# Minibinder substitutions against a glycosyl hydrolase family 32 C-terminal domain

The target was a Bacteroidota protein containing a glycosyl hydrolase family 32 C-terminal domain, and the sequence used may be just one domain of it. The site was broad, consisting mostly of β-strands and their connecting loops.

Target sequence: MNAFHINEDNTKFESIYIRPTNARADDQIRRNHTLQYFSFPDFPFSRLRRESPEKYESYTDMALNEWIKIKITVKDSKALLFINDGIQPCLIVNDLKHGDDSFGAIGLWVDVGTEGYFSDLKVYE

Starting minibinder, 83 residues: RRLRRRIEVNARVLTPEGDIGVARRQNDDPLERASDRRRRARVTVEEDDGRYRIRVERDDDDDDDDRAARPYLVRPERVRERR

All structures and binding outcomes were computed, and none was measured by experiment. Every substitution was made in the binder, and each mutant was compared with the parent sequence, meaning the best design up to that point.

## 1. Leu14Tyr/Glu81Asp

In short, Leu14Tyr/Glu81Asp likely left binding unchanged. Binder Tyr14 kept the backbone hydrogen bond to target Glu115 but lost the leucine's packing against target Asn65, Glu115 and Tyr117. The shorter Asp81 gave up target Tyr124 and Glu125. These contacts seemed dispensable, and the parent sequence was retained.

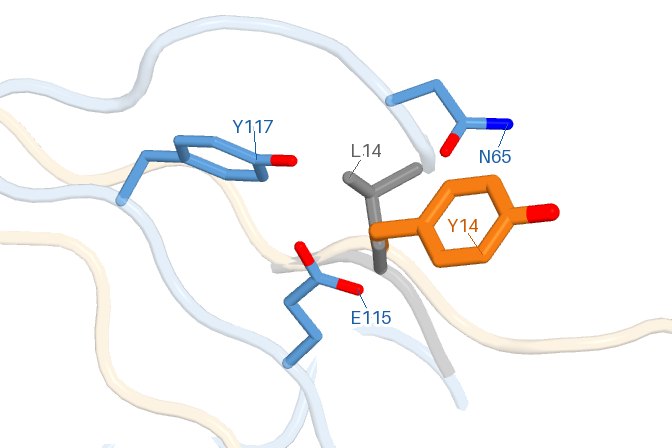
Leu14Tyr beside target Asn65, Glu115 and Tyr117, with the old side chain gray, the new one orange and target residues blue. Only one of the repeated predictions is pictured each time, with dashes for its possible hydrogen bonds; only those that persist from model to model count as bonds in the text.

## 2. Glu8Lys/Val9Pro

Glu8Lys/Val9Pro was predicted to make the design bind much worse. In the parent's first strand, Glu8 had hydrogen-bonded to the backbone of target Lys122, and Val9 to that of target Ile70. The mutant could not be placed reliably and was dropped. Proline lacks the amide hydrogen used in strand pairing, and lysine brought positive charge toward target Lys71, so either could have been responsible.

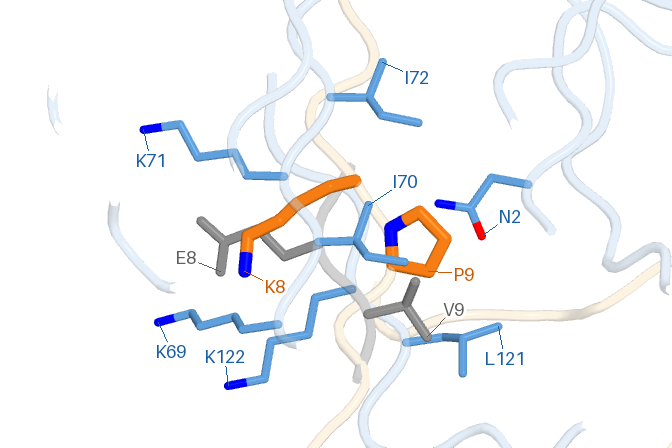
Glu8Lys/Val9Pro with target Ile70, Lys71, Leu121 and Lys122.

## 3. Arg2Lys/Arg33Val

Binding-wise, Arg2Lys/Arg33Val was modelled as impaired, and it was set aside. Binder loop residues Arg2 and Arg33 had formed salt bridges with target Asp76 and Asp111, respectively. Lysine preserves the charge whereas valine removes it, making position 33 the likelier cause, but the mutant's placement was too uncertain to tell.

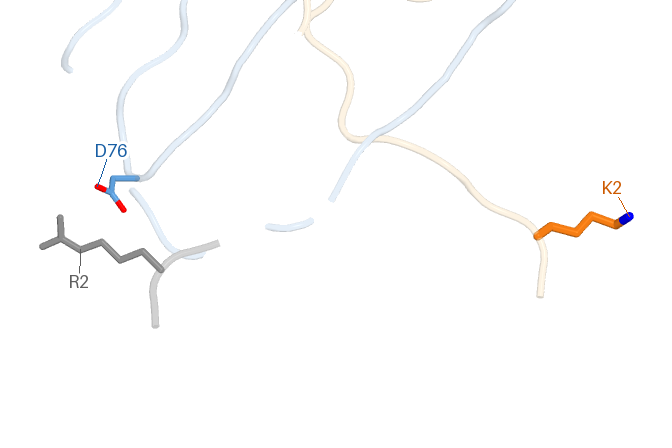
Arg2Lys near target Asp76, with the mutant superimposed on the parent's pose.

## 4. Arg2Tyr/Asp19Pro

Per the model, Arg2Tyr/Asp19Pro probably left recognition of the target intact. Binder Tyr2 lost the salt bridge to target Asp76, suggesting that this ion pair mattered little. Binder loop position 19 had no stable contact as either aspartate or proline. The parent sequence stayed.

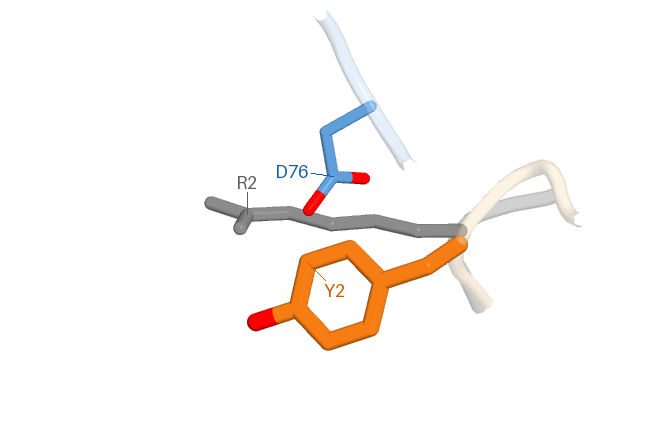
Arg2Tyr near target Asp76.

## 5. Leu14Ala/Val56Thr

The predicted outcome of Leu14Ala/Val56Thr was a gain in binding. Binder Thr56, in the fourth strand, kept valine's packing against target Val110 and Val112 and its backbone bonds to target Gly113 and Thr114. It added contact with target Asp111 and a hydrogen bond to the Val110 backbone. Threonine matches valine's branched shape while offering a hydroxyl, which plausibly suited this partly polar turn.

Binder Ala14 stayed bonded to target Glu115, while binder Arg12 gained packing against target Tyr117. Neither substitution was tested alone, and both entered the parent sequence.

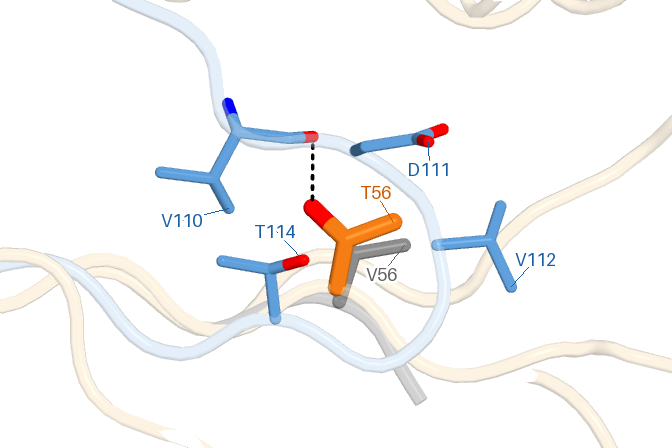
Val56Thr with target Val110, Asp111, Val112 and Thr114.

## 6. Asn10Lys/Leu31Ser

Asn10Lys/Leu31Ser gave no change in predicted binding. In the first strand, binder Lys10 replaced a hydrogen bond to target Asp120 with a salt bridge, while Ser31 lost the leucine's contacts with target Phe38 and Pro44. The pose shifted, and the gain and loss may have cancelled. Neither substitution was kept.

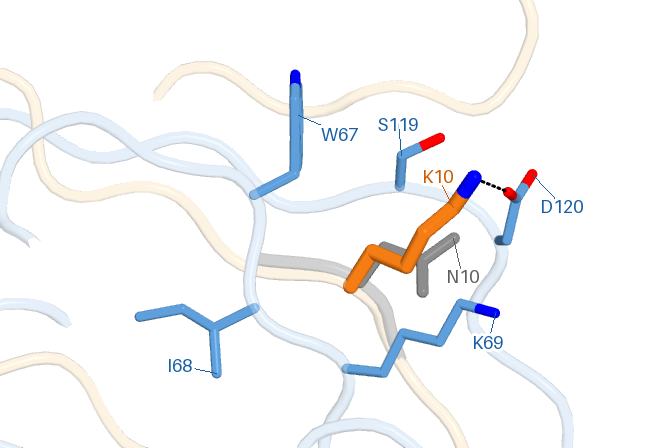
Asn10Lys with target Trp67, Lys69, Ser119 and Asp120.

## 7. Pro30Gly/Tyr52Trp

The short version for Pro30Gly/Tyr52Trp was likely much better binding. In the fourth strand, binder Trp52 retained tyrosine's contacts with target Leu108 and Phe118 and also reached target Leu121, its larger ring presumably covering more of this hydrophobic patch. Binder Gly30 gave up the proline's contacts with target Tyr17, Phe45, Trp109 and Asp111.

The pose shifted. Binder Glu17 gained a salt bridge to target Arg19, and the binder's second strand now paired with target Ile16, Ile18, Gly107 and Trp109. Glycine's flexibility may have allowed this rearrangement, though its effect could not be separated from the tryptophan's. This mutant became the parent sequence.

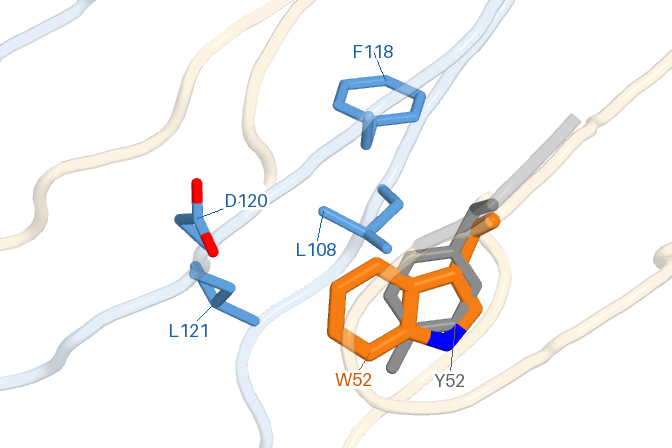
Tyr52Trp with target Leu108, Phe118, Asp120 and Leu121.

## 8. Arg80Glu/Arg82Ile

Arg80Glu/Arg82Ile was computed to bind the target far worse and was discarded. Charge reversal at binder position 80 removed a salt bridge to target Glu125. Binder Glu80 and the previously unengaged position 82 now made backbone bonds along target Leu121 to Glu125, suggesting that the binder's tail had slipped in register. Farther away, the salt bridge from binder Glu17 to target Arg19 was lost.

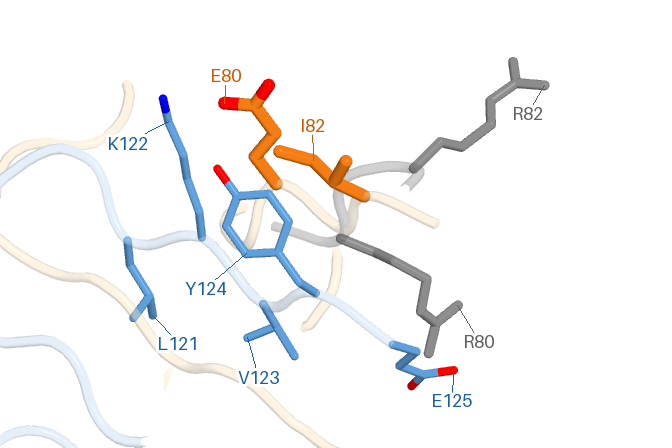
Arg80Glu/Arg82Ile along target Leu121 to Glu125.

## 9. Leu3Asn/Arg82Ile

For binding, Leu3Asn/Arg82Ile was predicted to be severely impaired, so the parent sequence stood. Binder Asn3 still touched target Phe103, though with a polar side chain, and added a backbone bond to target Asp76. Binder Ile82 again settled against target Lys122 and Tyr124. Its presence in two much poorer mutants made it a suspect, perhaps because it drew the tail into a different arrangement, but it was never tested alone.

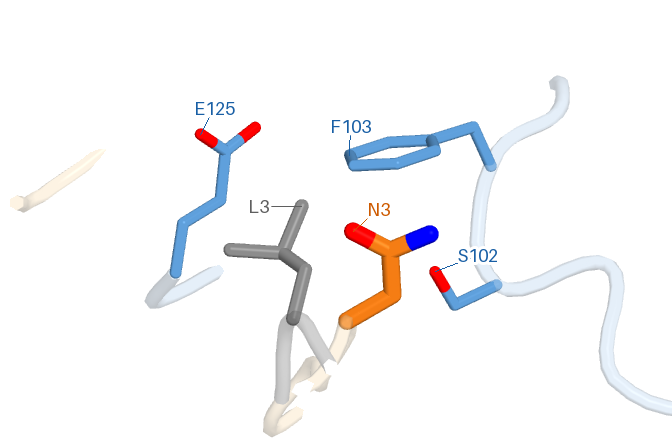
Leu3Asn with target Ser102, Phe103 and Glu125.

## 10. Arg5Leu/Arg25Leu

According to the model, Arg5Leu/Arg25Leu probably preserved recognition without improving it, and it was not adopted. Binder Leu5 kept its strand pairing with target Val74 but lost the salt bridge to target Glu125 and hydrogen bonds to target Ser102 and Gly104. In the second strand, Leu25 traded a hydrogen bond to target Asp9 for packing against target Phe13 and a backbone bond to target Ala105. Neither arginine appeared essential.

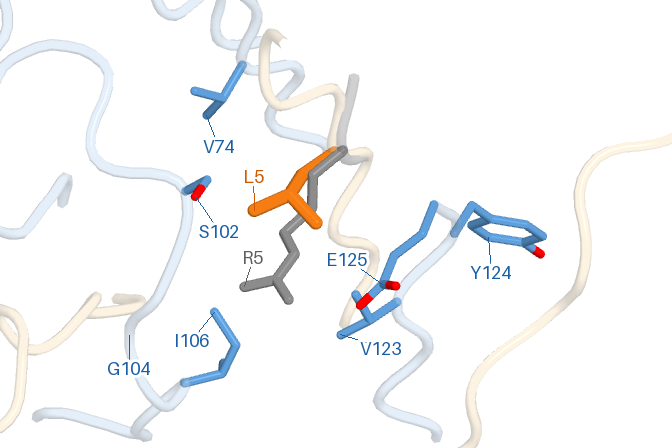
Arg5Leu with target Val74, Ser102, Gly104, Val123 and Glu125.

## 11. Glu46Tyr/Arg53Asn

The computed outcome of Glu46Tyr/Arg53Asn was a large loss of binding. Binder Tyr46, in the third strand, lost contact with target Met1. Binder Asn53 hydrogen-bonded to target Glu115 and Tyr117 but, being neutral, could not reproduce arginine's salt bridge to Glu115. That charge pair may have mattered, although the two effects were not separated. The mutant was rejected.

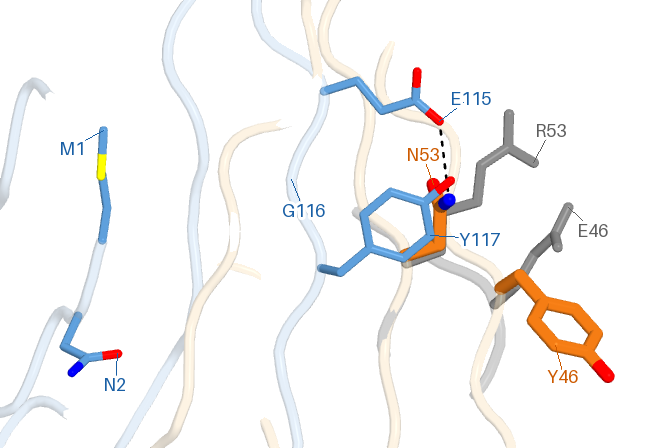
Glu46Tyr/Arg53Asn with target Met1, Glu115 and Tyr117.

## 12. Thr15Ser/Arg25Leu

Thr15Ser/Arg25Leu was modelled as binding about as well as the parent sequence, which was kept. Binder Ser15 maintained the loop's contacts with target Thr114 and Glu115, so threonine's methyl group seemed unnecessary. Binder Leu25 again lay against target Phe13 and bonded to target Ala105, with no net benefit.

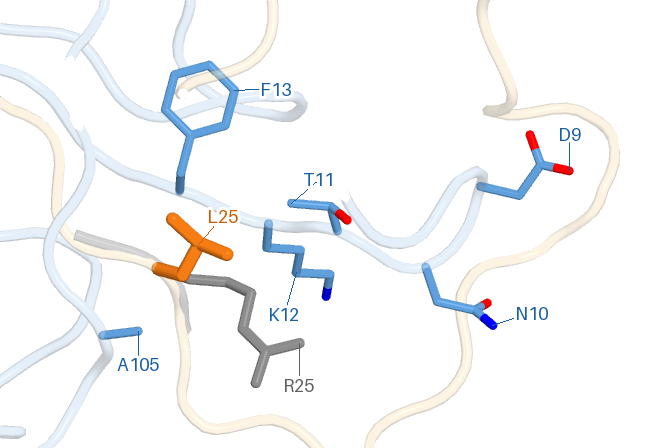
Arg25Leu with target Asp9, Thr11, Phe13 and Ala105.

## 13. Ala11Gln/Glu81Arg

In brief, Ala11Gln/Glu81Arg likely bound much worse and was not carried forward. Binder Gln11 put a longer, polar side chain against hydrophobic target Ile70 and Phe118, where alanine may have fitted more easily. Binder Arg81 gained a salt bridge to target Glu125 but lost contact with target Lys122, Val123 and Tyr124. The pose shifted, and binder Glu17 separated from target Arg19.

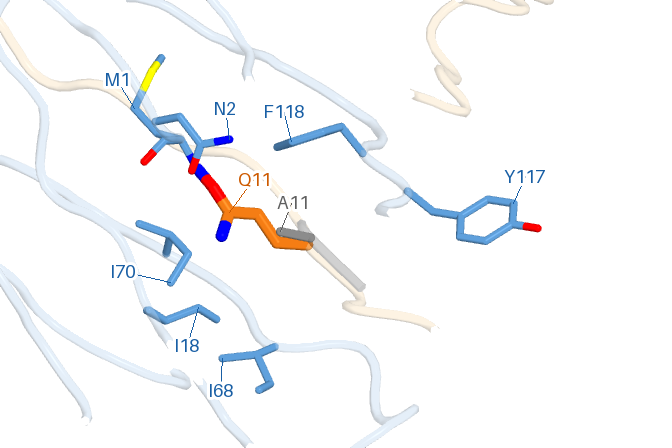
Ala11Gln with target Met1, Ile68, Ile70 and Phe118.

## 14. Pro16Asp/Ala68Leu

Pro16Asp/Ala68Leu was expected to make the design bind worse, and it was dropped. Binder position 16 only grazed target Thr21 with either residue, while Leu68 added target Phe13 to an existing contact with target Phe40. These direct contacts did not explain the decline. Removing proline may have loosened its loop, since nearby binder Thr15 and Asp19 lost hydrogen bonds to target Glu115 and Thr114.

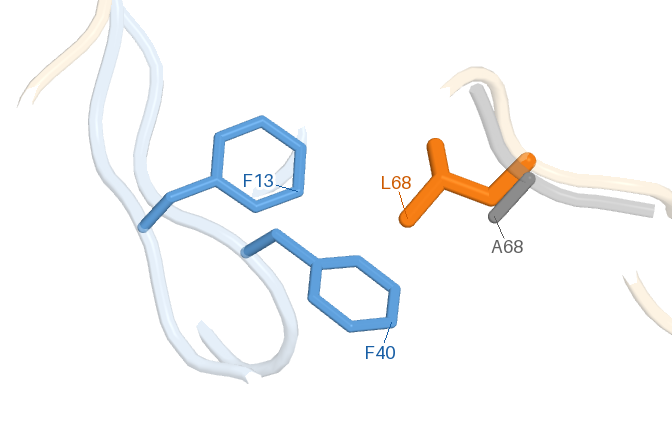
Ala68Leu with target Phe13 and Phe40.

## 15. Arg37Lys/Arg38Glu

In predicted binding, Arg37Lys/Arg38Glu was unchanged. Binder Lys37 just brushed target Glu8, and binder Glu38 lost the arginine's contact with target Phe40. This loop seemed peripheral enough to tolerate a charge reversal. The parent sequence remained.

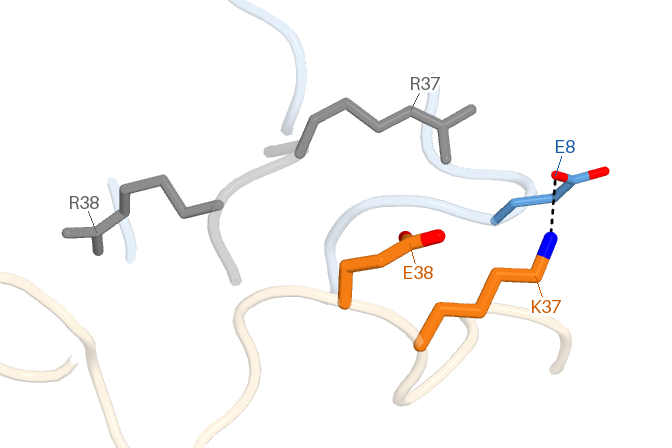
Arg37Lys/Arg38Glu near target Glu8, with the parent binder superimposed on the new pose.

## 16. Arg5Leu/Ala69Pro

Per the model, Arg5Leu/Ala69Pro probably made no difference to recognition. Binder Leu5 again shed the arginine's polar contacts while holding target Val74 and Val123. Binder Pro69 kept alanine's backbone bond to target Trp109 and added contact with target Val112, so this loop apparently had room for the ring. Neither substitution was retained.

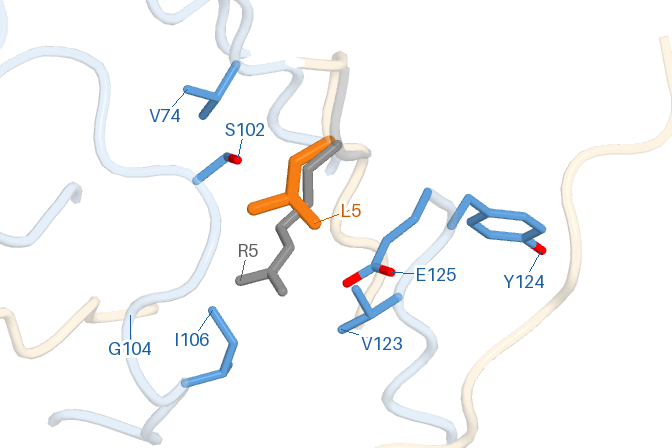
Arg5Leu with target Val74, Ser102, Gly104, Val123 and Glu125.

## 17. Glu17Thr/Arg70Met

The modelled outcome of Glu17Thr/Arg70Met was a steep loss of binding. Binder Thr17, short and neutral, lost the salt bridge to target Arg19 and contact with target Thr21. Binder Met70 did not replace arginine's packing against target Asn10, Phe13 and Phe40, whose aromatic rings may favor a flat, cationic group. With both loop contacts gone and the pose shifted, neither could be singled out. The mutant was discarded.

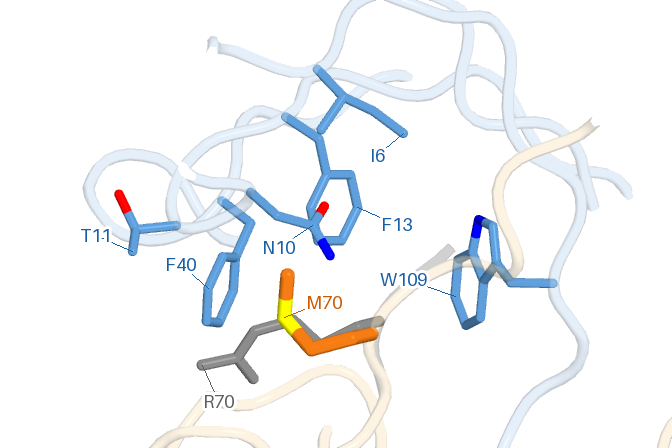
Arg70Met with target Asn10, Phe13 and Phe40.

## 18. Val9Ile/Gln26Thr

Val9Ile/Gln26Thr gave a worse predicted binder and was not kept. Binder Ile9 preserved its strand pairing and extended its packing to target Ile70 and Leu108. Binder Thr26 lost glutamine's backbone bond to target Lys12 and its packing against target Lys12 and His98. The decline could reflect that loss at the end of the second strand, or crowding by isoleucine.

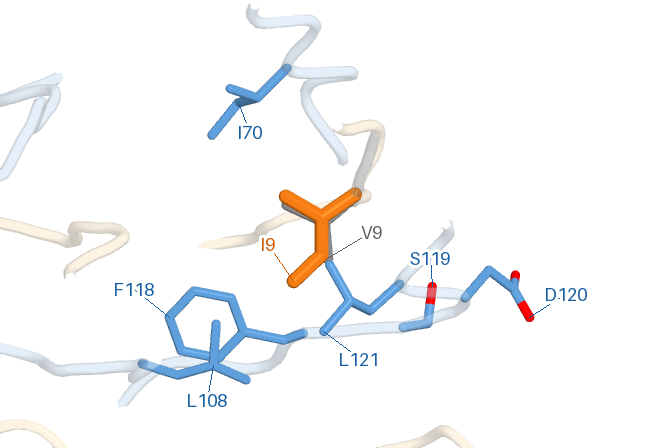
Val9Ile with target Ile70, Leu108, Phe118 and Leu121.

## The resulting design

The best design came from mutant 7 and carried Leu14Ala/Pro30Gly/Tyr52Trp/Val56Thr. It was predicted to bind far better than the starting minibinder, with a confidently modelled interface.

Final sequence: RRLRRRIEVNARVATPEGDIGVARRQNDDGLERASDRRRRARVTVEEDDGRWRIRTERDDDDDDDDRAARPYLVRPERVRERR

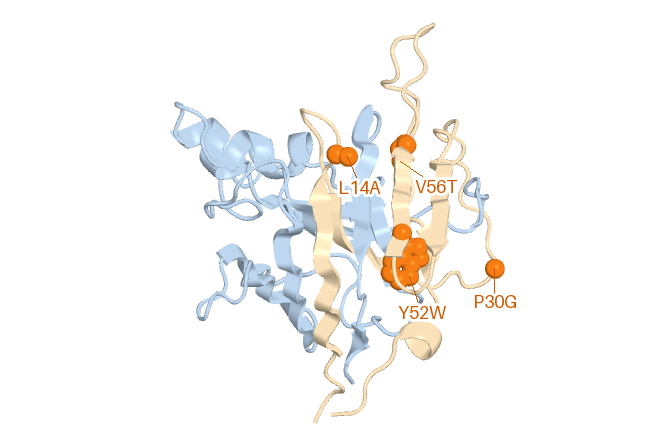
The whole final complex, with the target pale blue, the binder pale orange and side chains that differ from the start as orange spheres.

## What the target wants from a binder

The predictions favored extensive strand pairing, through binder residues 5 to 12, 20 to 24, 52 to 56 and 72 to 74. Hydrophobic side chains at binder Val9, Trp52, Ile54 and Val74 covered the patch formed by target Leu108, Phe118 and Leu121. The favored combinations paired a large aromatic at binder position 52 with glycine at 30, and a small, branched hydroxyl side chain at 56 with alanine at 14.

Around that core, the models favored keeping an acid at binder position 17 for target Arg19, arginine at 53 for target Glu115, arginine at 70 beside target Phe13 and Phe40, and glutamine at 26. Each was inferred from a double substitution. Binder positions 5, 15, 25, 37, 38 and 69 tolerated the replacements tried.

With the same caveat, the predictions argued against proline within the first strand, a long polar residue at binder position 11, removal of Pro16, and isoleucine at 82. An added salt bridge or hydrophobic contact did not reliably improve predicted binding when established contacts were lost alongside it.